User: A phenylalanine sits in a loop near the start of my target, a DUF739 family protein from Gemella, and an 82-residue minibinder lies against it.

Target: MKKIEFDYSKLKGRIKEKNLTLYEFSNLANIGRTALYAKLERNGEFTESEMFRICEVLDIPLKDVSSYFFTKVVR

Starting binder: MEEDEERIERTLRNLINGLLFLIRLYKKNGKKEEEVFKEQLREVKEVAEELSSDAKGNKKARKILDLFNEIYKEIYEEVEKQ

Structure prediction before any mutation:
Amino acid sequence: MKKIEFDYSKLKGRIKEKNLTLYEFSNLANIGRTALYAKLERNGEFTESEMFRICEVLDIPLKDVSSYFFTKVVR
Amino acid sequence: MEEDEERIERTLRNLINGLLFLIRLYKKNGKKEEEVFKEQLREVKEVAEELSSDAKGNKKARKILDLFNEIYKEIYEEVEKQ
């Protein structure tokens, strides 16, 4: 049985669209660089406060929340 | 193995955080776009449903899933009554 993972490719692409390095984004989102890497690459947890801040920094509207945070990797 | 169990548990916690985030965002935005909000809730619920079979035999994941379903129900009922 394949386990479910979230696909954060869209979130990573949005950071790049905003012309931010991962380090710059980590500072704006107030998430340590190592912790942010673990969340994005190793399916770590985002808190609700972190999701709020991320959506503010990246201008993510309500209609797009699930596509950024809760998109399942399918294979 | 242990990695699979830990991943399912973490993913379910992320979904709970998603529910909490969505209702806070909905309220912060003045409860506008109710249908869009409900669509986002349904997307999160569908992911949780897919994980039900993967949580089988994992007591910790089962408890987290039960909590998810309780929170989901309360949010949905609150929105439907308002």
């Amino acid at each position: 049985m394949k386990k479910i993972e979230f696909d954060y490719s869209k979130l990573k692409g949005r950071i790049k669209e905003k012309n931010l390095t991962l380090y710059e984004f980590s500072n704006l989102a107030n998430i340590g660089r190592t912790a942010l890497y673990a969340k994005l690459e190793r399916n770590g947890e985002f808190t609700e406060s972190e999701m709020f801040r991320i959506c503010e920094v990246l201008d993510i509207p309500l209609k797009d929340v699930s596509s950024y945070f809760f998109t399942k990797v399918v294979r | 193995m242990e990695e699979d169990e830990e991943r399912i548990e973490r993913t379910l916690r992320n979904l709970i955080n998603g529910l909490l985030f969505l209702i806070r965002l909905y309220k912060k935005n003045g409860k506008k776009e109710e249908e869009v909000f409900k669509e986002q809730l349904r997307e999160v619920k569908e992911v949780a449903e897919e994980l039900s079979s993967d949580a089988k035999g994992n007591k910790k994941a089962r408890k987290i899933l039960d909590l998810f379903n309780e929170i989901y129900k309360e949010i949905y009922e609150e929105v439907e009554k308002q």

What does the site look like?

Expert: That residue is F6. The target also presents F70 in a loop and M51, F52, L62 and V65 on helices, with charged E45, E48 and K72 around them. The binder meets this surface with two helices. Structures and outcomes alike come from computation, not from an assay.

User: All my mutations are in the binder, each judged against the best design so far, the parent sequence. What about F21->S with Q40->K?

Expert: This mutant ranks far worse and has no reliable pose. F21 rests on target M51, F52 and V65, while Q40 hydrogen bonds to target S66 and the K63 backbone. Serine offers little hydrophobic surface and lysine cannot accept hydrogen bonds, so either could be responsible.

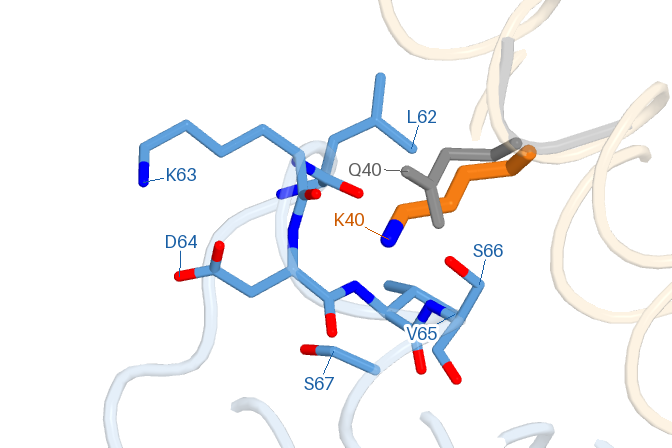
Q40->K is overlaid on the parent pose near target L62, K63 and S66, with the old side chain gray, the new one orange and target residues blue. Each close-up shows one of several predicted models, with close polar atoms joined by dashes; the discussion ignores those that don't recur across predictions.

User: And L15->E?

Expert: Predicted binding is greatly reduced, and the model cannot place the binder with confidence. L15, on helix 1, lies against target F6 and F70. Burying a carboxylate beside those rings is probably too costly.

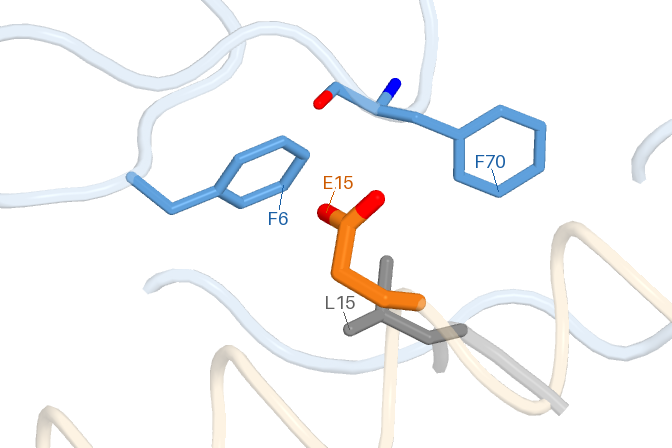
L15->E is shown with target F6 and F70.

User: How do R10->E and L22->F fare together?

Expert: They make a much poorer predicted binder, with no dependable pose. R10 hydrogen bonds to the target N43 backbone and touches E45, which could repel a glutamate. L22 meets target V65, where a ring might not fit. The effects cannot be separated.

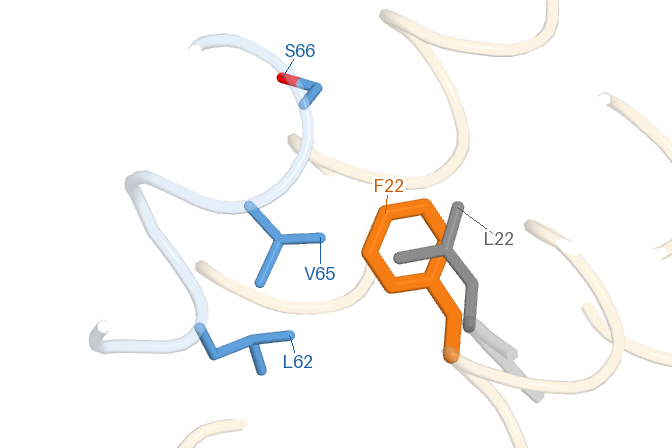
L22->F appears beside target L62, V65 and S66.

User: What does R24->Y do?

Expert: It is expected to hurt. Tyrosine keeps arginine's contact with target F52 but loses the salt bridge to E48, suggesting that positive charge matters here.

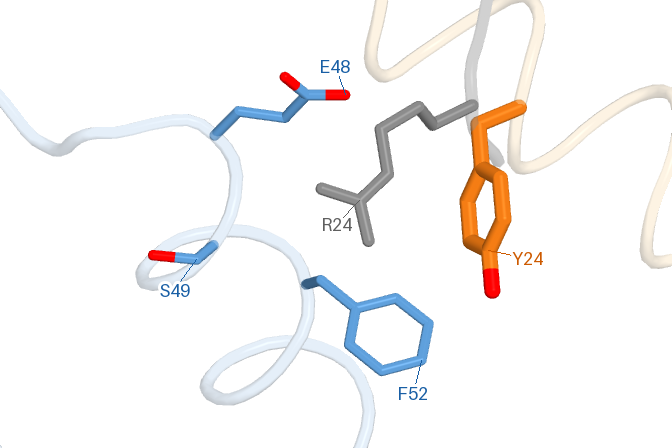
R24->Y is drawn with target E48 and F52.

User: What about R10->K with R13->T?

Expert: Predicted binding is essentially unchanged. Lysine loses the hydrogen bond to target N43 and only grazes E45, while threonine gives up R13's salt bridge to E45. These polar contacts appear dispensable.

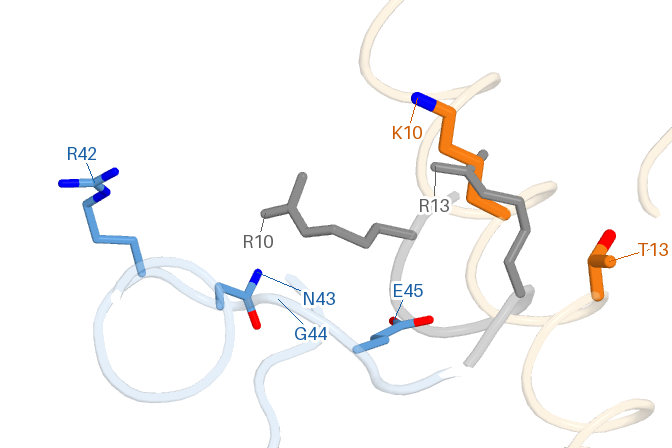
R10->K and R13->T are shown near target N43 and E45.

User: And reversing a charge with K28->E?

Expert: The mutant ranks about level. The salt bridge to target E56 goes, but glutamate still leans on F52. Binder E33 and E43 gain contacts with target L62 and S66, which may compensate.

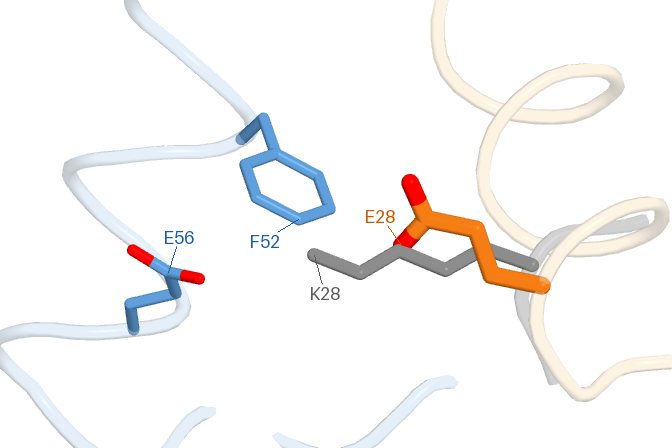
K28->E appears with target F52 and E56.

User: How does N17->Q compare?

Expert: It underperforms in silico. Asparagine hydrogen bonds to the backbone of target F46, whereas the longer glutamine reaches T47 and the E48 backbone. The shorter amide may fit this stretch better.

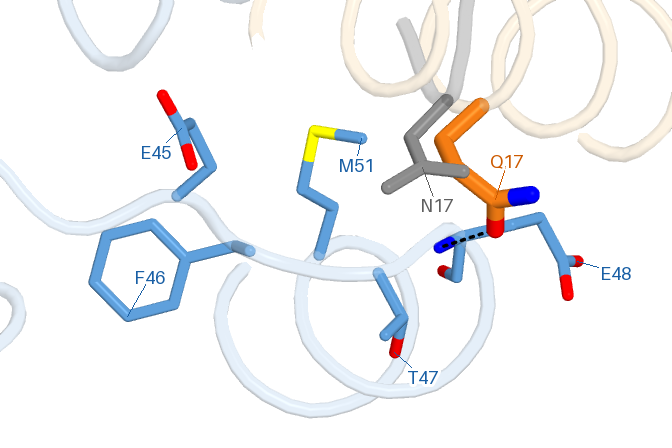
N17->Q is drawn beside target F46, T47 and E48.

User: What happens with L51->F on helix 2?

Expert: Predicted binding is improved, and this becomes the parent sequence. Leucine touches only target I4, while phenylalanine also reaches F6 and K72. The broad ring likely fills space between the target's two terminal segments. Binder D4, R7 and I8 also settle against I4.

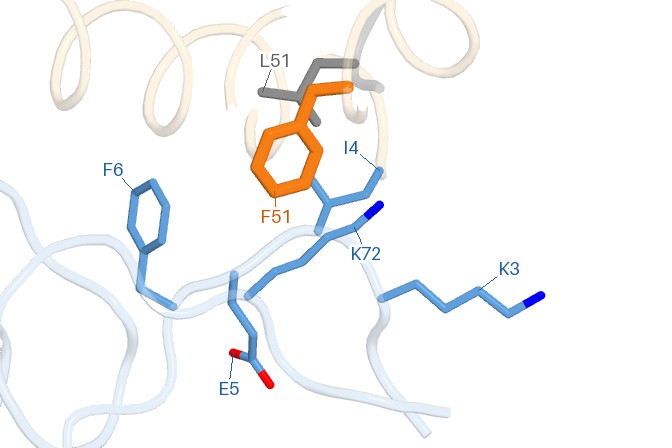
L51->F is shown among target I4, F6 and K72.

User: And L22->N?

Expert: It ranks far worse, and no trustworthy pose emerges. L22 only brushes target L62 and V65 in this parent, so direct contacts hardly explain the drop. A polar amide may disturb the hydrophobic packing between the binder's own helices.

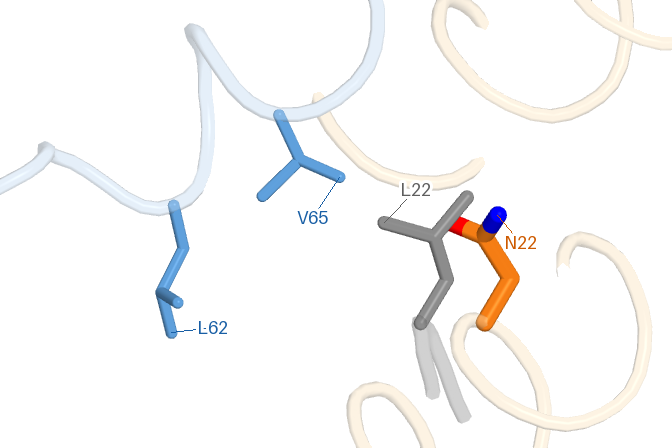
L22->N appears near target L62 and V65.

User: What about R7->L with V47->I?

Expert: The pair is a poorer predicted binder. Leucine keeps R7's contact with target I4 and adds E5 and N43, while isoleucine presses on F70, which valine only skims. Those added contacts do not explain the decline, and neither mutation is isolated.

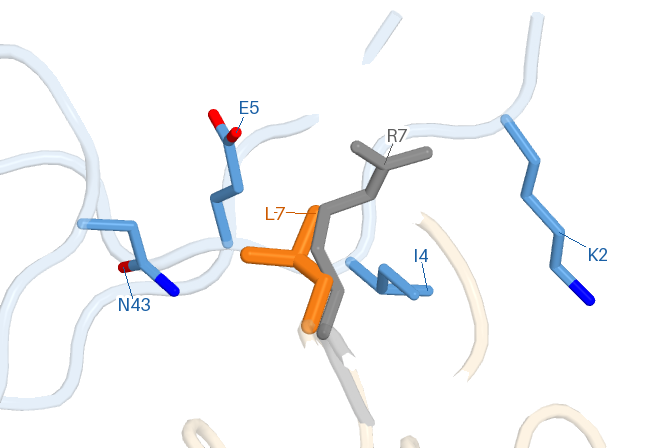
R7->L is drawn with target I4, E5 and N43.

User: Does L25->M change anything?

Expert: Predicted binding stays about the same. Methionine keeps leucine's contact with target F52 and extends to L62, so either hydrophobic chain seems adequate.

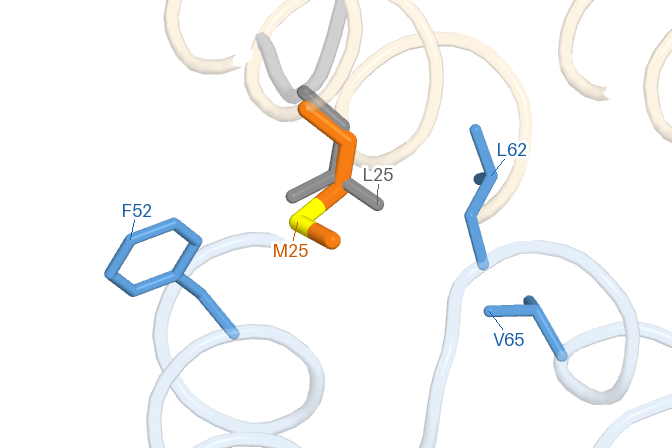
L25->M is shown with target F52 and L62.

User: And V44->L?

Expert: It performs much like the parent in silico. Leucine still meets target F70 and adds S66, so there appears to be room but no reward for filling it.

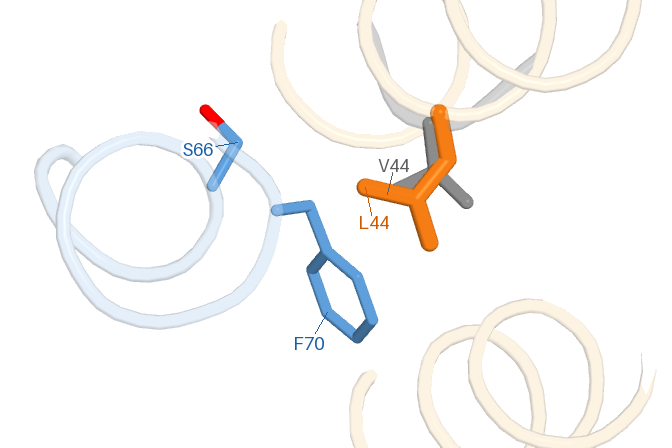
V44->L appears beside target S66 and F70.

User: How about I8->L?

Expert: The ranking holds steady. Both isomers lie against target I4, so branching seems unimportant. Binder F51 loses its contact with target F6, a caution against crediting that contact alone for the ring's benefit.

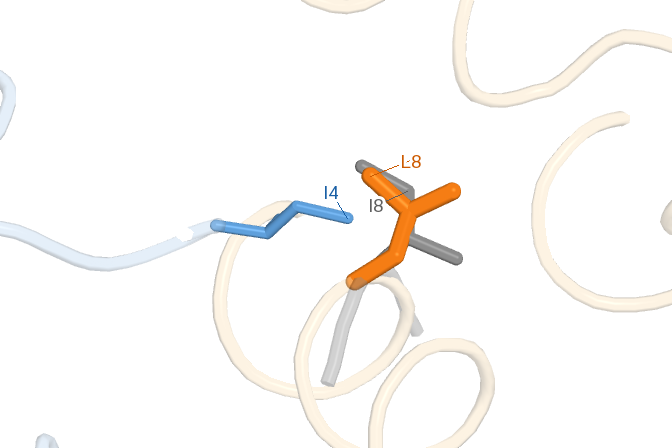
I8->L is drawn with target I4.

User: What does F51->I do?

Expert: Predicted binding is reduced. Isoleucine retains target I4 but no longer reaches F6 or K72. Since leucine also trails phenylalanine, the position seems to favor a large aromatic side chain.

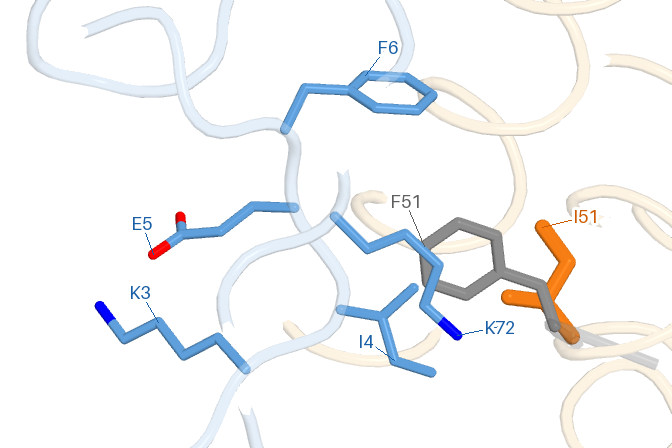
F51->I is shown among target I4, F6 and K72.

User: And N14->F together with E33->M?

Expert: This mutant outperforms the parent in silico, and both mutations carry forward. N14 touches target F6 and E45 and hydrogen bonds to the G44 and F46 backbone. Phenylalanine trades those bonds for packing against F46, M51 and F70. In the binder's loop, M33 has less contact with target L62 than E33 does. The ring is the likelier cause, though it is not tested alone.

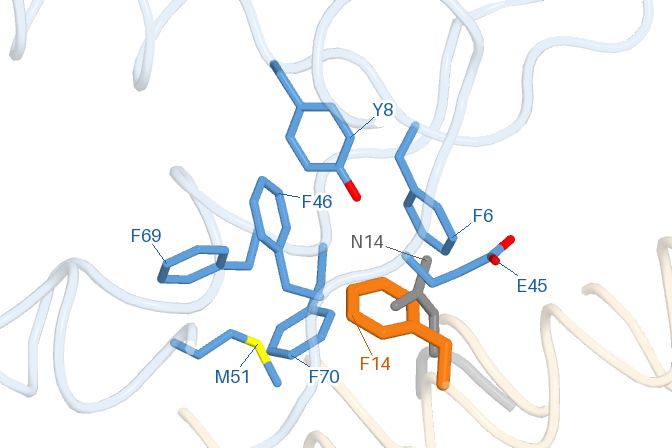
N14->F appears with target F6, F46, M51 and F70.

User: What about F21->L?

Expert: It ranks better and becomes the parent sequence. Leucine keeps target M51, F52 and V65 while releasing E48, C55, F69 and F70. Binder N17 gains a hydrogen bond to the target E48 backbone. A smaller hydrophobic residue may let the helix seat more comfortably now that F14 is present.

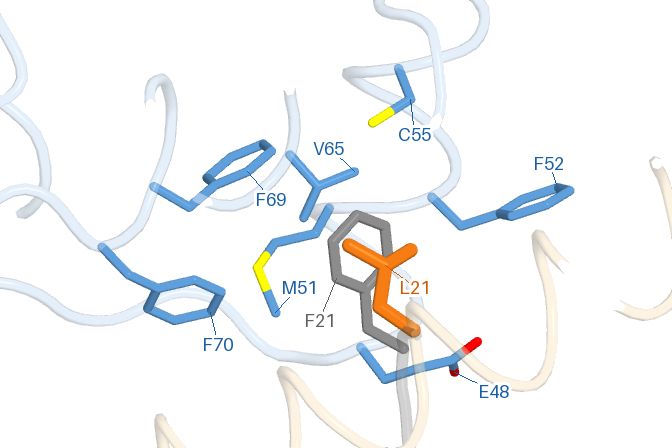
F21->L is drawn with target M51, F52, V65 and F70.

User: How does E50->K fare?

Expert: Predicted binding barely moves. Lysine still lies along target K72 but cannot form glutamate's salt bridge, so that pairing seems to contribute little.

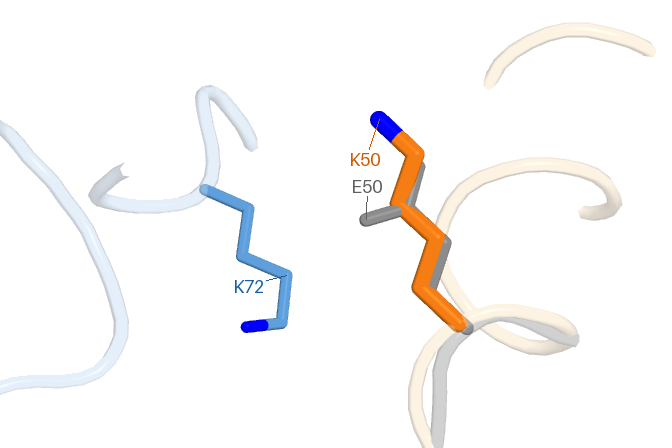
E50->K is shown beside target K72.

User: And R7->L with F14->N?

Expert: Together they are expected to hurt. L7 loses arginine's salt bridge to target E5 and touches I4 and N43 instead. N14 regains its backbone hydrogen bonds but gives up packing on target F46, M51 and F70. That fits a preference for the ring, but R7->L occurs in another poorer mutant and may share the blame.

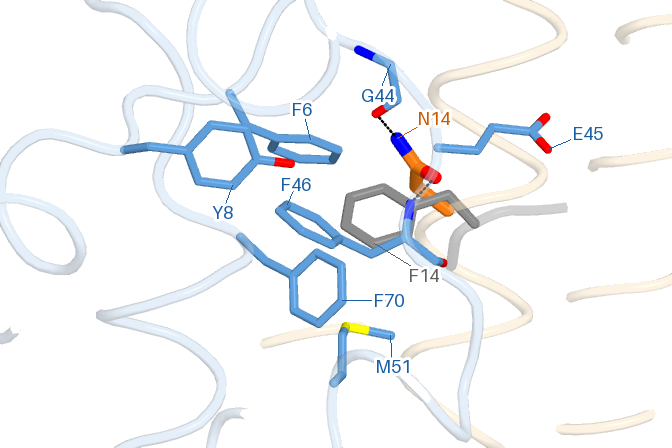
F14->N appears with target F6, G44, F46, M51 and F70.

User: Which design is best overall?

Expert: The one carrying L51->F, N14->F, E33->M and F21->L. It ranks far better than the start, with a confident predicted interface.

Final binder: MEEDEERIERTLRFLINGLLLLIRLYKKNGKKMEEVFKEQLREVKEVAEEFSSDAKGNKKARKILDLFNEIYKEIYEEVEKQ

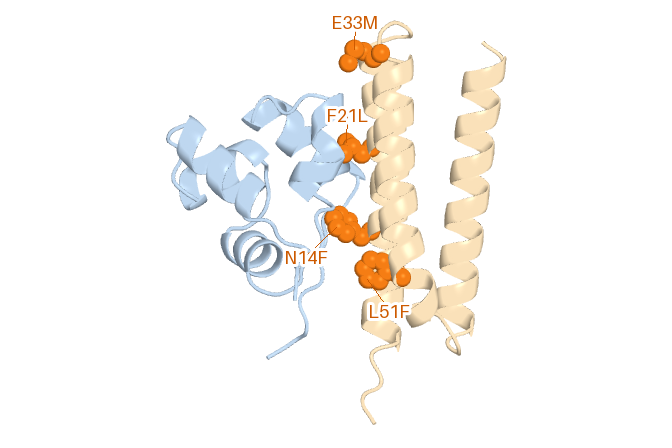
The final complex shows the target in pale blue, the binder in pale orange and the changed side chains as orange spheres.

User: So what does this target want from a binder?

Expert: The predictions favor hydrophobic side chains of the appropriate size. On helix 1, that means leucine at 15 against target F70, leucine at 21 against M51, F52 and V65, leucine at 22, and probably phenylalanine at 14 among target F6, F46 and M51. On helix 2, they favor phenylalanine at 51, near target F6 and K72.

Among the binder's polar residues, they favor R24 paired with target E48 and the short amide of N17. R7 and Q40 are prudent to keep, though neither is changed alone. Binder positions 8, 25 and 44 tolerate similar hydrophobic residues, and the salt bridges from 13, 28 and 50 appear optional. The mutations to avoid are charge at 15, a polar side chain at 22, tyrosine at 24, glutamine at 17 and smaller aliphatic residues at 51, with serine at 21 also suspect.